Side-chain chemistry at a nanobody interface with a RelE/ParE family toxin

A surface that mixes nonpolar side chains, exposed backbone and charged groups asks a binder to exclude water in some places while replacing its hydrogen bonds in others. The site considered here, on a bacterial RelE/ParE family toxin of a type II toxin-antitoxin system, poses this problem across a loop, strands and helices. All structures and binding outcomes below are in silico predictions, with designs compared by a model's interface score rather than by experiment.

Target sequence: MFAVVFTRQAKEDLRRLDKPIAQRVLNKIRWLAENISNITPQPLTGPWQGVYKLRVGPYRVLYTLQTQEQQITILLIRHRSEVYKT

Starting nanobody sequence: QVQLVESGGRLVQTGGSLRLSCAASGDVHSINTMGWFRQAPGKEREFVAAINWFSGSTYYADSVAGRFTISRDNAKNTVALQMNSLKPEDTAIYYCAAHRLGNLSGTYDYWGQGTQVTVSS

Modelled complex:
């Protein structure tokens, strides 16, 4: 099982969510940590290369992997409408 | 905000090596990716290399792959670009750039002033 670390921004993002939504996000992140070895992460592009997204309803969790350290770093938790804006 | 200062650009001979450095200061915990771009006279600025601040994953333009290596030192908030097997075509002003974690648009937010690299034949 991979260890999960949150950036300062990701902690703040999580804190801003309604409690039921935050729990759904945390549950899905736990699922990710348990299953990351058996899934193909969804990559991003450009300056986000090496960053992946996890879908939780209308929300997206952006994360990186440090495979040698068996660690997942959660970068941002944002509504999908924010992720598609320029 | 983040300030970027490049160093290490100079004149070198074809086939030589050079190491560029970029120091970041200010709100450095907001950085997602740091990278290098270059601009030769009369040409548009082009991507050279980038490294993700959290994962250490690296990305290179085809024209420099295998010759250039980007690395980071998160404790010192620096990135370096090791340039080997230099060619006259590598002559350019090299710019350090940083992508802010909160910028979802895919553009780089902060830029240094540039450092000149000149490769003589």
């Amino acid at each position: 099982m991979f260890a999960v670390v949150f950036t300062r921004q990701a902690k703040e993002d999580l804190r801003r969510l309604d409690k039921p939504i935050a729990q759904r996000v945390l549950n899905k992140i736990r699922w990710l940590a348990e299953n990351i070895s058996n899934i193909t992460p969804q990559p991003l592009t450009g300056p986000w290369q090496g960053v992946y997204k996890l879908r939780v309803g209308p929300y997206r969790v952006l994360y990186t992997l440090q495979t040698q350290e068996q660690q997942i770093t959660i970068l941002l938790i944002r509504h999908r409408s924010e992720v598609y804006k320029t | 905000q983040v300030q970027l200062v490049e160093s290490g650009g100079r004149l070198v001979q074809t086939g030589g090596s050079l190491r560029l450095s970029c120091a970041a200061s200010g709100d450095v915990h907001s950085i997602n990716t740091m990278g290098w771009f270059r601009q030769a006279p009369g040409k548009e600025r082009e991507f050279v290399a980038a490294i993700n601040w959290f994962s250490g994953s690296t990305y290179y333009a085809d024209s420099v792959a295998g010759r250039f290596t980007i690395s980071r030192d998160n404790a010192k908030n620096t990135v370096a670009l090791q340039m080997n097997s230099l060619k006259p075509e590598d002559t350019a002003i090299y710019y350090c750039a940083a992508h802010r974690l909160g910028n979802l648009s895919g553009t780089y937010d902060y830029w240094g002033q540039g450092t000149q690299v000149t490769v003589s034949s």

Numbering is sequential along each chain. In the starting model, binder N32, T33, H99 and Y108 gather around the target loop bearing P47 and W48. Binder F54 lies against target T7, T64 and L75, binder L101 and L104 reach target W48 and nearby residues, and binder D27 forms a salt bridge with target R8. Each round applies swaps to the current lead, the best nanobody up to that point.

1. Swapping T to S at position 33 in CDR1 and S to G at position 105 in CDR3 is predicted to be beneficial. Serine keeps the hydrogen bond to the target P47 backbone, while glycine gives up packing against target T86 and only grazes the surface. Less bulk may help the loops settle, although neither swap is tested alone. Both are carried forward.

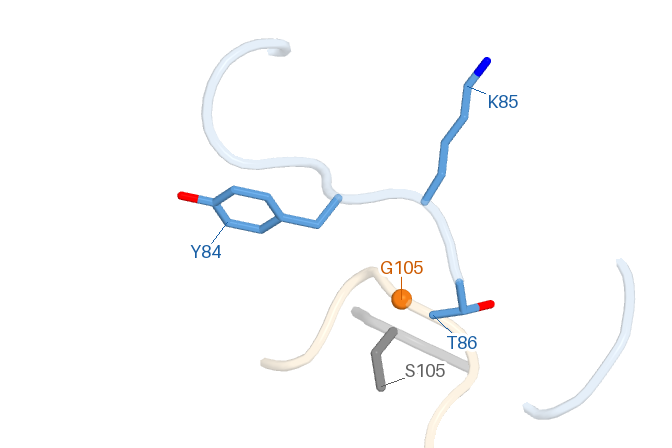
S to G at position 105, with the old side chain in gray, the new in orange, and target Y84, K85 and T86 in blue. Here and below, any dashes link polar atoms that lie close in one sampled model; the discussion ignores those that don't recur across predictions.

2. S to L at position 55 in CDR2 is strongly disfavored by the calculation. The serine sits at the edge of contact with target G50 and T64, and the leucine variant cannot be placed reliably. A branched hydrocarbon may be too bulky or too nonpolar for this spot. Serine stays.

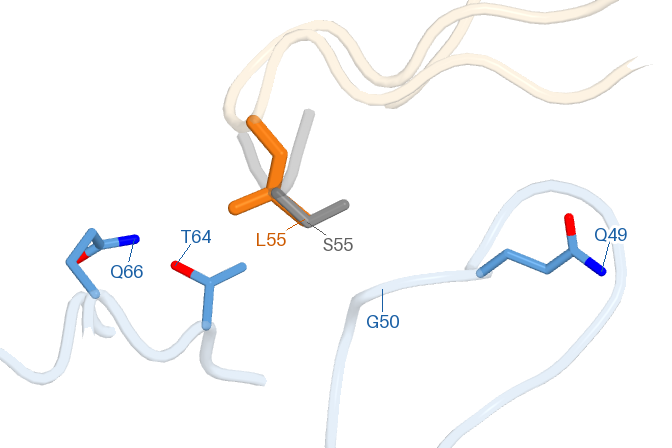
S to L at position 55, with target Q49, G50, T64 and Q66.

3. Together, H to E at position 29, F to Y at position 54 and G to D at position 102 are predicted to be neutral. In CDR1, glutamate turns a marginal contact with target R8 into a salt bridge. In CDR2, tyrosine adds target T64 to the ring's packing on T7 and L75, while CDR3 position 102 still only skims target R78. The cost of desolvating new charges may offset these gains. The current lead is unchanged.

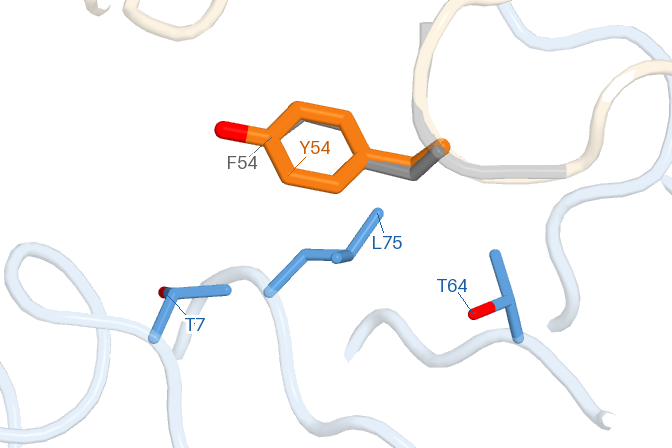
F to Y at position 54, with target T7, T64 and L75.

4. A CDR2 variant with S to N at position 55, S to T at position 57 and Y to G at position 59 is inferior by the score. Asparagine gains hydrogen bonds to the target backbone at G50 and L65, threonine meets target G50, and the binder T58 backbone bonds to target Q49. However, the tyrosine's packing against that glutamine is lost. This loss, or glycine's flexibility, may outweigh the new contacts, and the set is dropped.

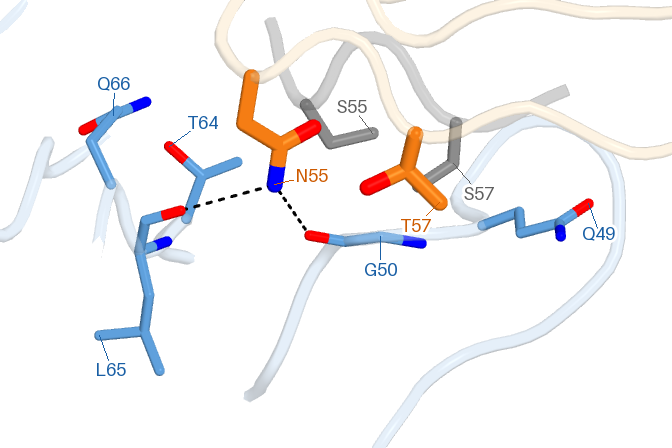
S to N at position 55 and S to T at position 57, with target Q49, G50, T64, L65 and Q66.

5. Combining H to E at position 29, W to R at position 53 and F to Y at position 54 is expected to enhance affinity. Position 29 remains marginal to target R8, position 53 has no stable partner before or after, and tyrosine keeps the packing on target T7 and L75. Elsewhere, binder L104 gains contact with target L76. Comparison with round 3 suggests that adding R53 or omitting D102 matters in the binder, but the contacts do not show why. All three swaps enter the current lead.

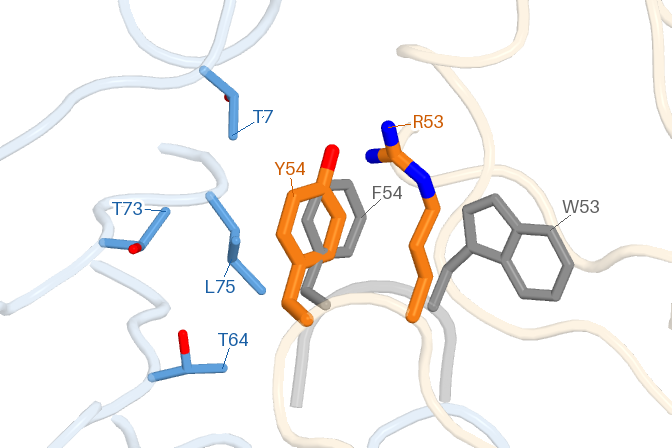
F to Y at position 54 and W to R at position 53, with target T7, T64, T73 and L75.

6. In CDR3, L to R at position 101 with G to L at position 102 is predicted to be highly deleterious. Arginine still reaches target L75 but loses W48, and the new leucine meets target Q9. Binder S33, N52 and S55 also lose contacts with the target loop. A charge probably suits this nonpolar patch poorly, though losing glycine could also distort CDR3. Neither swap is kept.

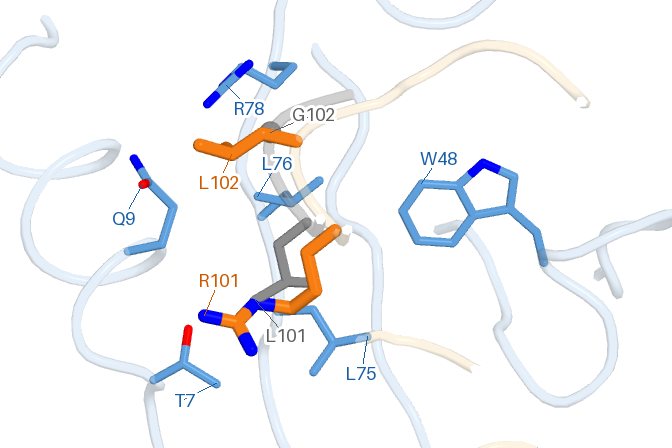
L to R at position 101 and G to L at position 102, with target Q9, W48, L75 and R78.

7. Y to R at position 54 is expected to reduce affinity sharply. Arginine retains contact with target L75 and makes a backbone hydrogen bond to target Q66, but the packing on target T7 disappears and neighboring CDR2 hydrogen bonds shift or break. A flexible, charged chain appears to be a poor substitute for a flat ring, and tyrosine remains.

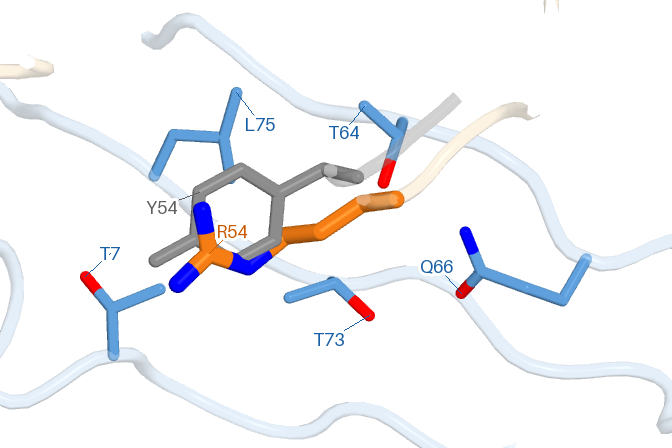
Y to R at position 54, with target T7, T64, Q66, T73 and L75.

8. Reverting E to H at position 29 while swapping H to F at position 99 is far inferior by the score. Binder E29 is peripheral, whereas H99 in CDR3 rests against target P47 and W48. The variant has no dependable binding geometry and is discarded. Since earlier leads tolerate histidine at position 29, suspicion falls on position 99.

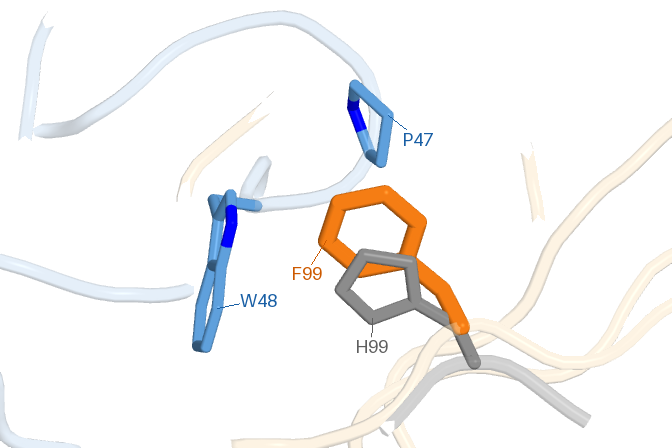
H to F at position 99, with target P47 and W48.

9. The calculation strongly disfavors L to Q at position 104 paired with G to P at position 105. In the current lead, the leucine spans target W48, L76, R78, E82 and V83, but the variant's placement is uncertain. Glutamine may weaken this nonpolar packing, and proline may forbid a backbone shape that glycine allows. Both are set aside.

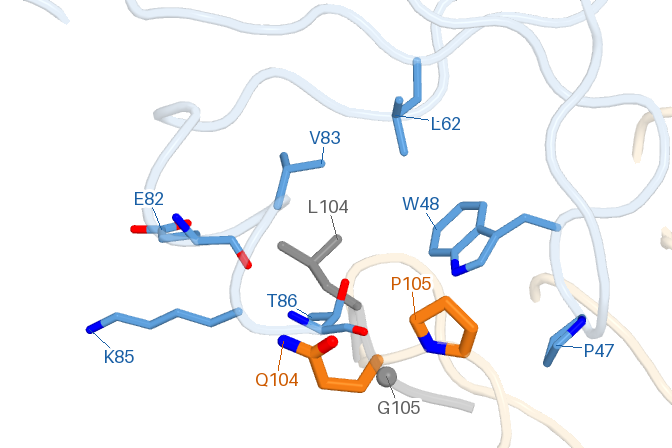
L to Q at position 104 and G to P at position 105, overlaid on the earlier design's pose, with target W48, E82, V83 and T86.

10. N to Y at position 32, S to R at position 57 and Y to K at position 59 are jointly predicted to be very deleterious. Binder N32 ordinarily bonds to the target P47 backbone and lies against W48, while binder S57 touches target Q49. No trustworthy complex emerges for the variant. Crowding at the target loop or added positive charge could be responsible, and the current lead stands.

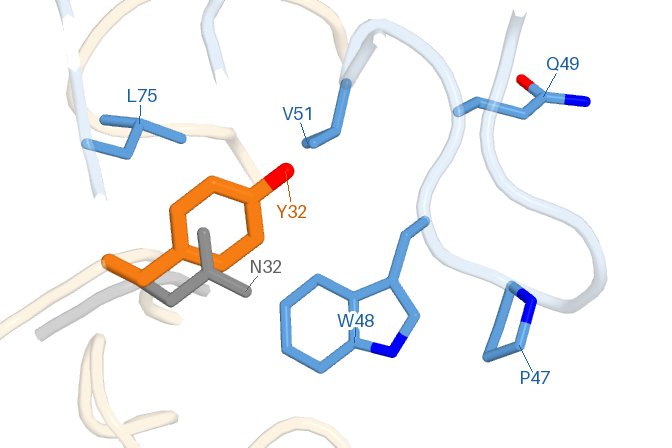
N to Y at position 32, with target P47, W48, Q49, V51 and L75.

11. S to L at position 33 with G to L at position 105 is expected to reduce affinity greatly. Leucine lacks the hydroxyl that serine can offer the target P47 backbone, and both swaps add bulk near that loop. Steric strain is plausible, but the model gives no reliable arrangement in which to check it. The small residues are retained.

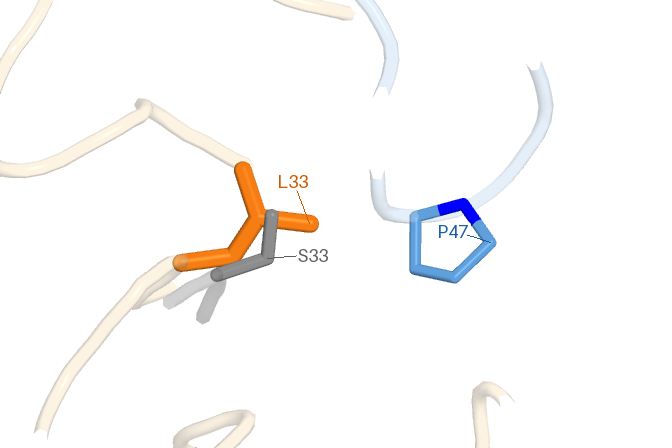
S to L at position 33, with target P47.

12. On its own, H to F at position 99 is heavily disfavored by the calculation. Histidine's packing against target P47 and W48 gives way to an unresolved binding mode, so this swap suffices to account for round 8. Aromatic character alone seems inadequate, and the smaller size or polar nitrogens of histidine probably matter. Histidine stays.

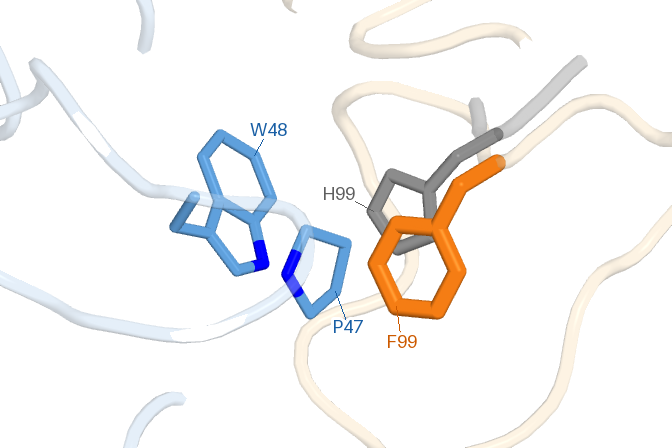
H to F at position 99, shown beside target P47 and W48.

13. S to G at position 33 is predicted to be deleterious. Serine both hydrogen-bonds to and nestles against target P47, whereas glycine makes no lasting contact. Because the original threonine also makes this bond, a small hydroxyl-bearing side chain appears to be the useful feature. The swap is not adopted.

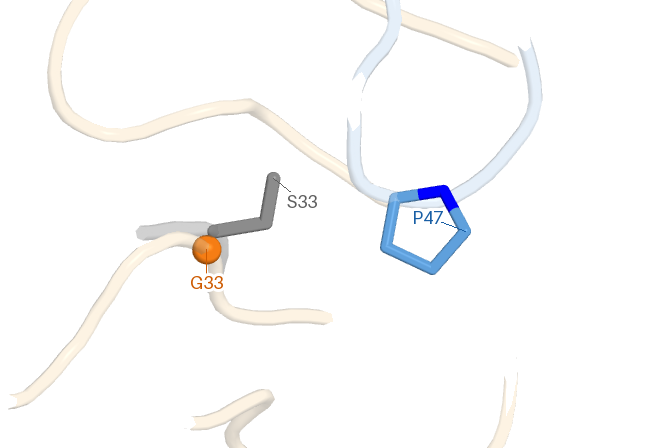
S to G at position 33, with target P47.

14. T to A at position 58 in CDR2 is superior by the score. Both residues merely brush target Q49, so direct contacts do not explain the gain. An indirect effect on the neighboring binder residues S57 and Y59 is possible. Alanine joins the current lead.

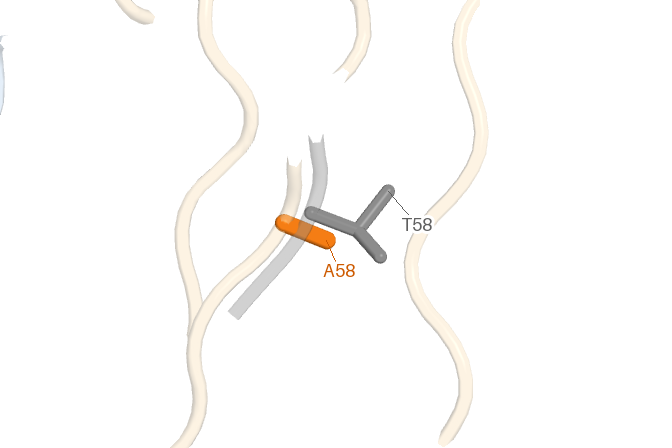
T to A at position 58, with no target residue near enough to be drawn.

15. D to A at position 27 together with S to I at position 33 is predicted to be severely deleterious. The first swap removes the charge that pairs with target R8, and the second puts a branched hydrocarbon in place of the hydroxyl beside target P47. The variant cannot be positioned with confidence, and either change could be the cause. Neither is carried forward.

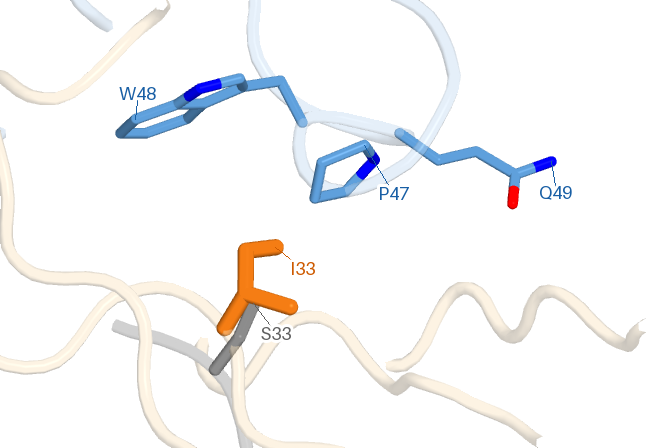
S to I at position 33, with target P47, W48 and Q49.

16. L to I at position 104 is predicted to be neutral. Isoleucine keeps target L76, trades target R78 and E82 for V83, and makes a backbone hydrogen bond to target W48. This patch seems to accept either aliphatic shape, and the current lead keeps leucine.

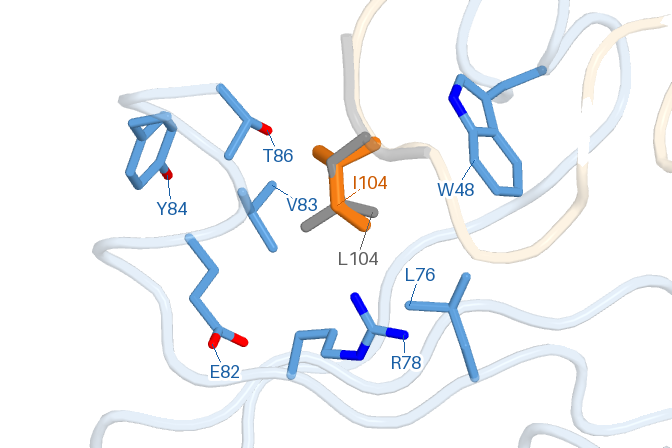
L to I at position 104, with target W48, L76, R78, E82 and V83.

17. Pairing S to Y at position 33 with Y to R at position 54 is far inferior by the score. The original residues engage target P47 and the T7, T64 and L75 patch, respectively, and the variant finds no convincing fit. The arginine is already costly alone in round 7, so the effect of tyrosine at position 33 cannot be separated. The pair is rejected.

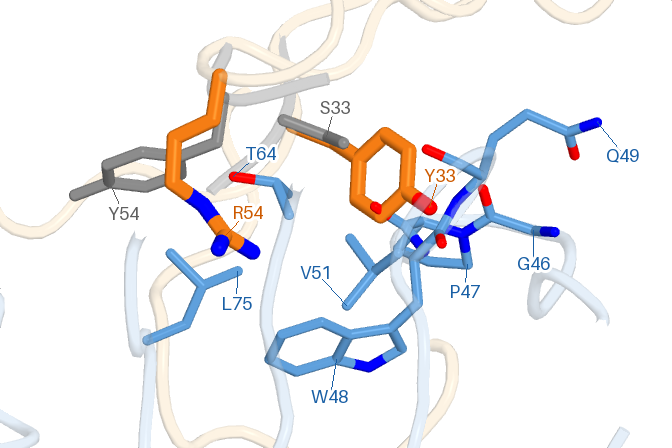
Y to R at position 54 and S to Y at position 33, overlaid on the earlier design's pose, with target P47, W48, T64 and L75.

18. E to H at position 29, Y to S at position 54 and H to F at position 99 are together expected to reduce affinity steeply. Serine removes the ring covering target T7, T64 and L75, and the binding geometry becomes uncertain. Since phenylalanine at position 99 is damaging by itself, this round says little about serine. The current lead is retained.

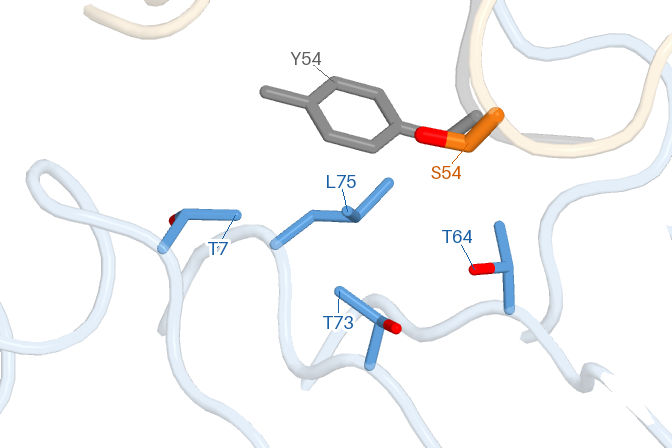
Y to S at position 54, overlaid on the earlier design's pose, with target T7, T64, T73 and L75.

19. Y to N at position 54 is strongly disfavored by the calculation. Asparagine holds on to target L75 but loses T7 and T64. Read alongside round 7, this suggests that the patch needs the broad face of an aromatic ring, which neither a short amide nor a long cation supplies. Tyrosine is kept.

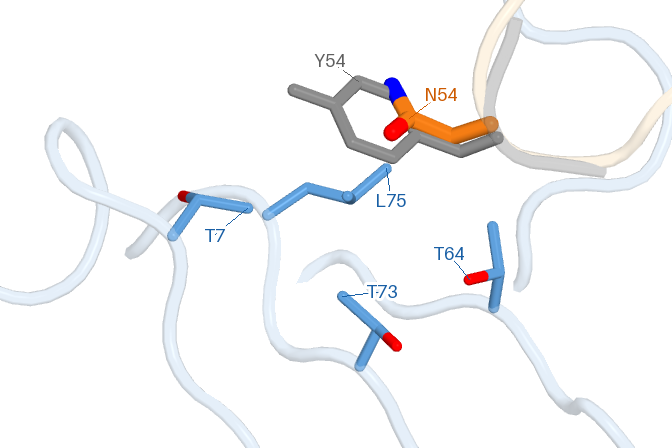
Y to N at position 54, with target T7, T64, T73 and L75.

The best design overall is the lead established in round 14, which is far superior to the start by the score and has a confidently predicted interface. It carries H to E at position 29, T to S at position 33, W to R at position 53, F to Y at position 54, T to A at position 58 and S to G at position 105.

Final nanobody sequence: QVQLVESGGRLVQTGGSLRLSCAASGDVESINSMGWFRQAPGKEREFVAAINRYSGSAYYADSVAGRFTISRDNAKNTVALQMNSLKPEDTAIYYCAAHRLGNLGGTYDYWGQGTQVTVSS

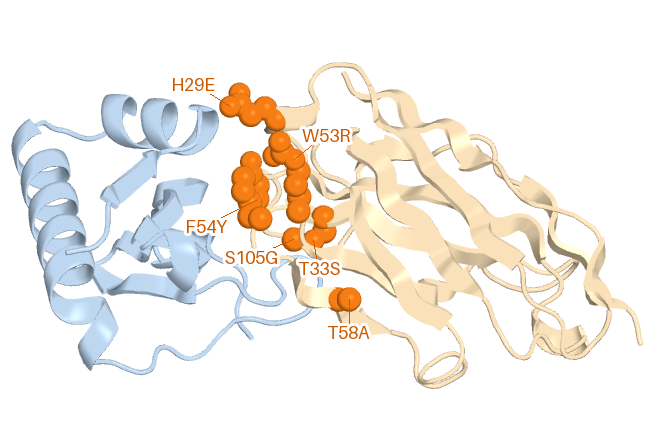
The whole final complex, with the target in pale blue, the binder in pale orange and the side chains that differ from the start as orange spheres.

The predictions favor a binder that surrounds target P47 and W48 with compact polar side chains. The clearest cases are a small hydroxyl-bearing residue at binder position 33 and histidine at 99, accompanied by N32, N52 and S55, which hydrogen-bond to the target loop's backbone. They also favor an aromatic ring at position 54 over target T7, T64 and L75, and leucine or isoleucine at 104 against target L76. Leucine at 101 and an aspartate at 27 facing target R8 appear useful too, although they are only replaced alongside other swaps.

The calculation argues against phenylalanine at binder position 99, leucine at 55, arginine or asparagine at 54, and glycine at 33. With less certainty, it also disfavors bulk at 32, 33 and 105, and polar replacements for the CDR3 leucines. Extra hydrogen bonds or salt bridges do not guarantee better predicted binding, and the favored changes are conservative or peripheral ones that preserve the central packing.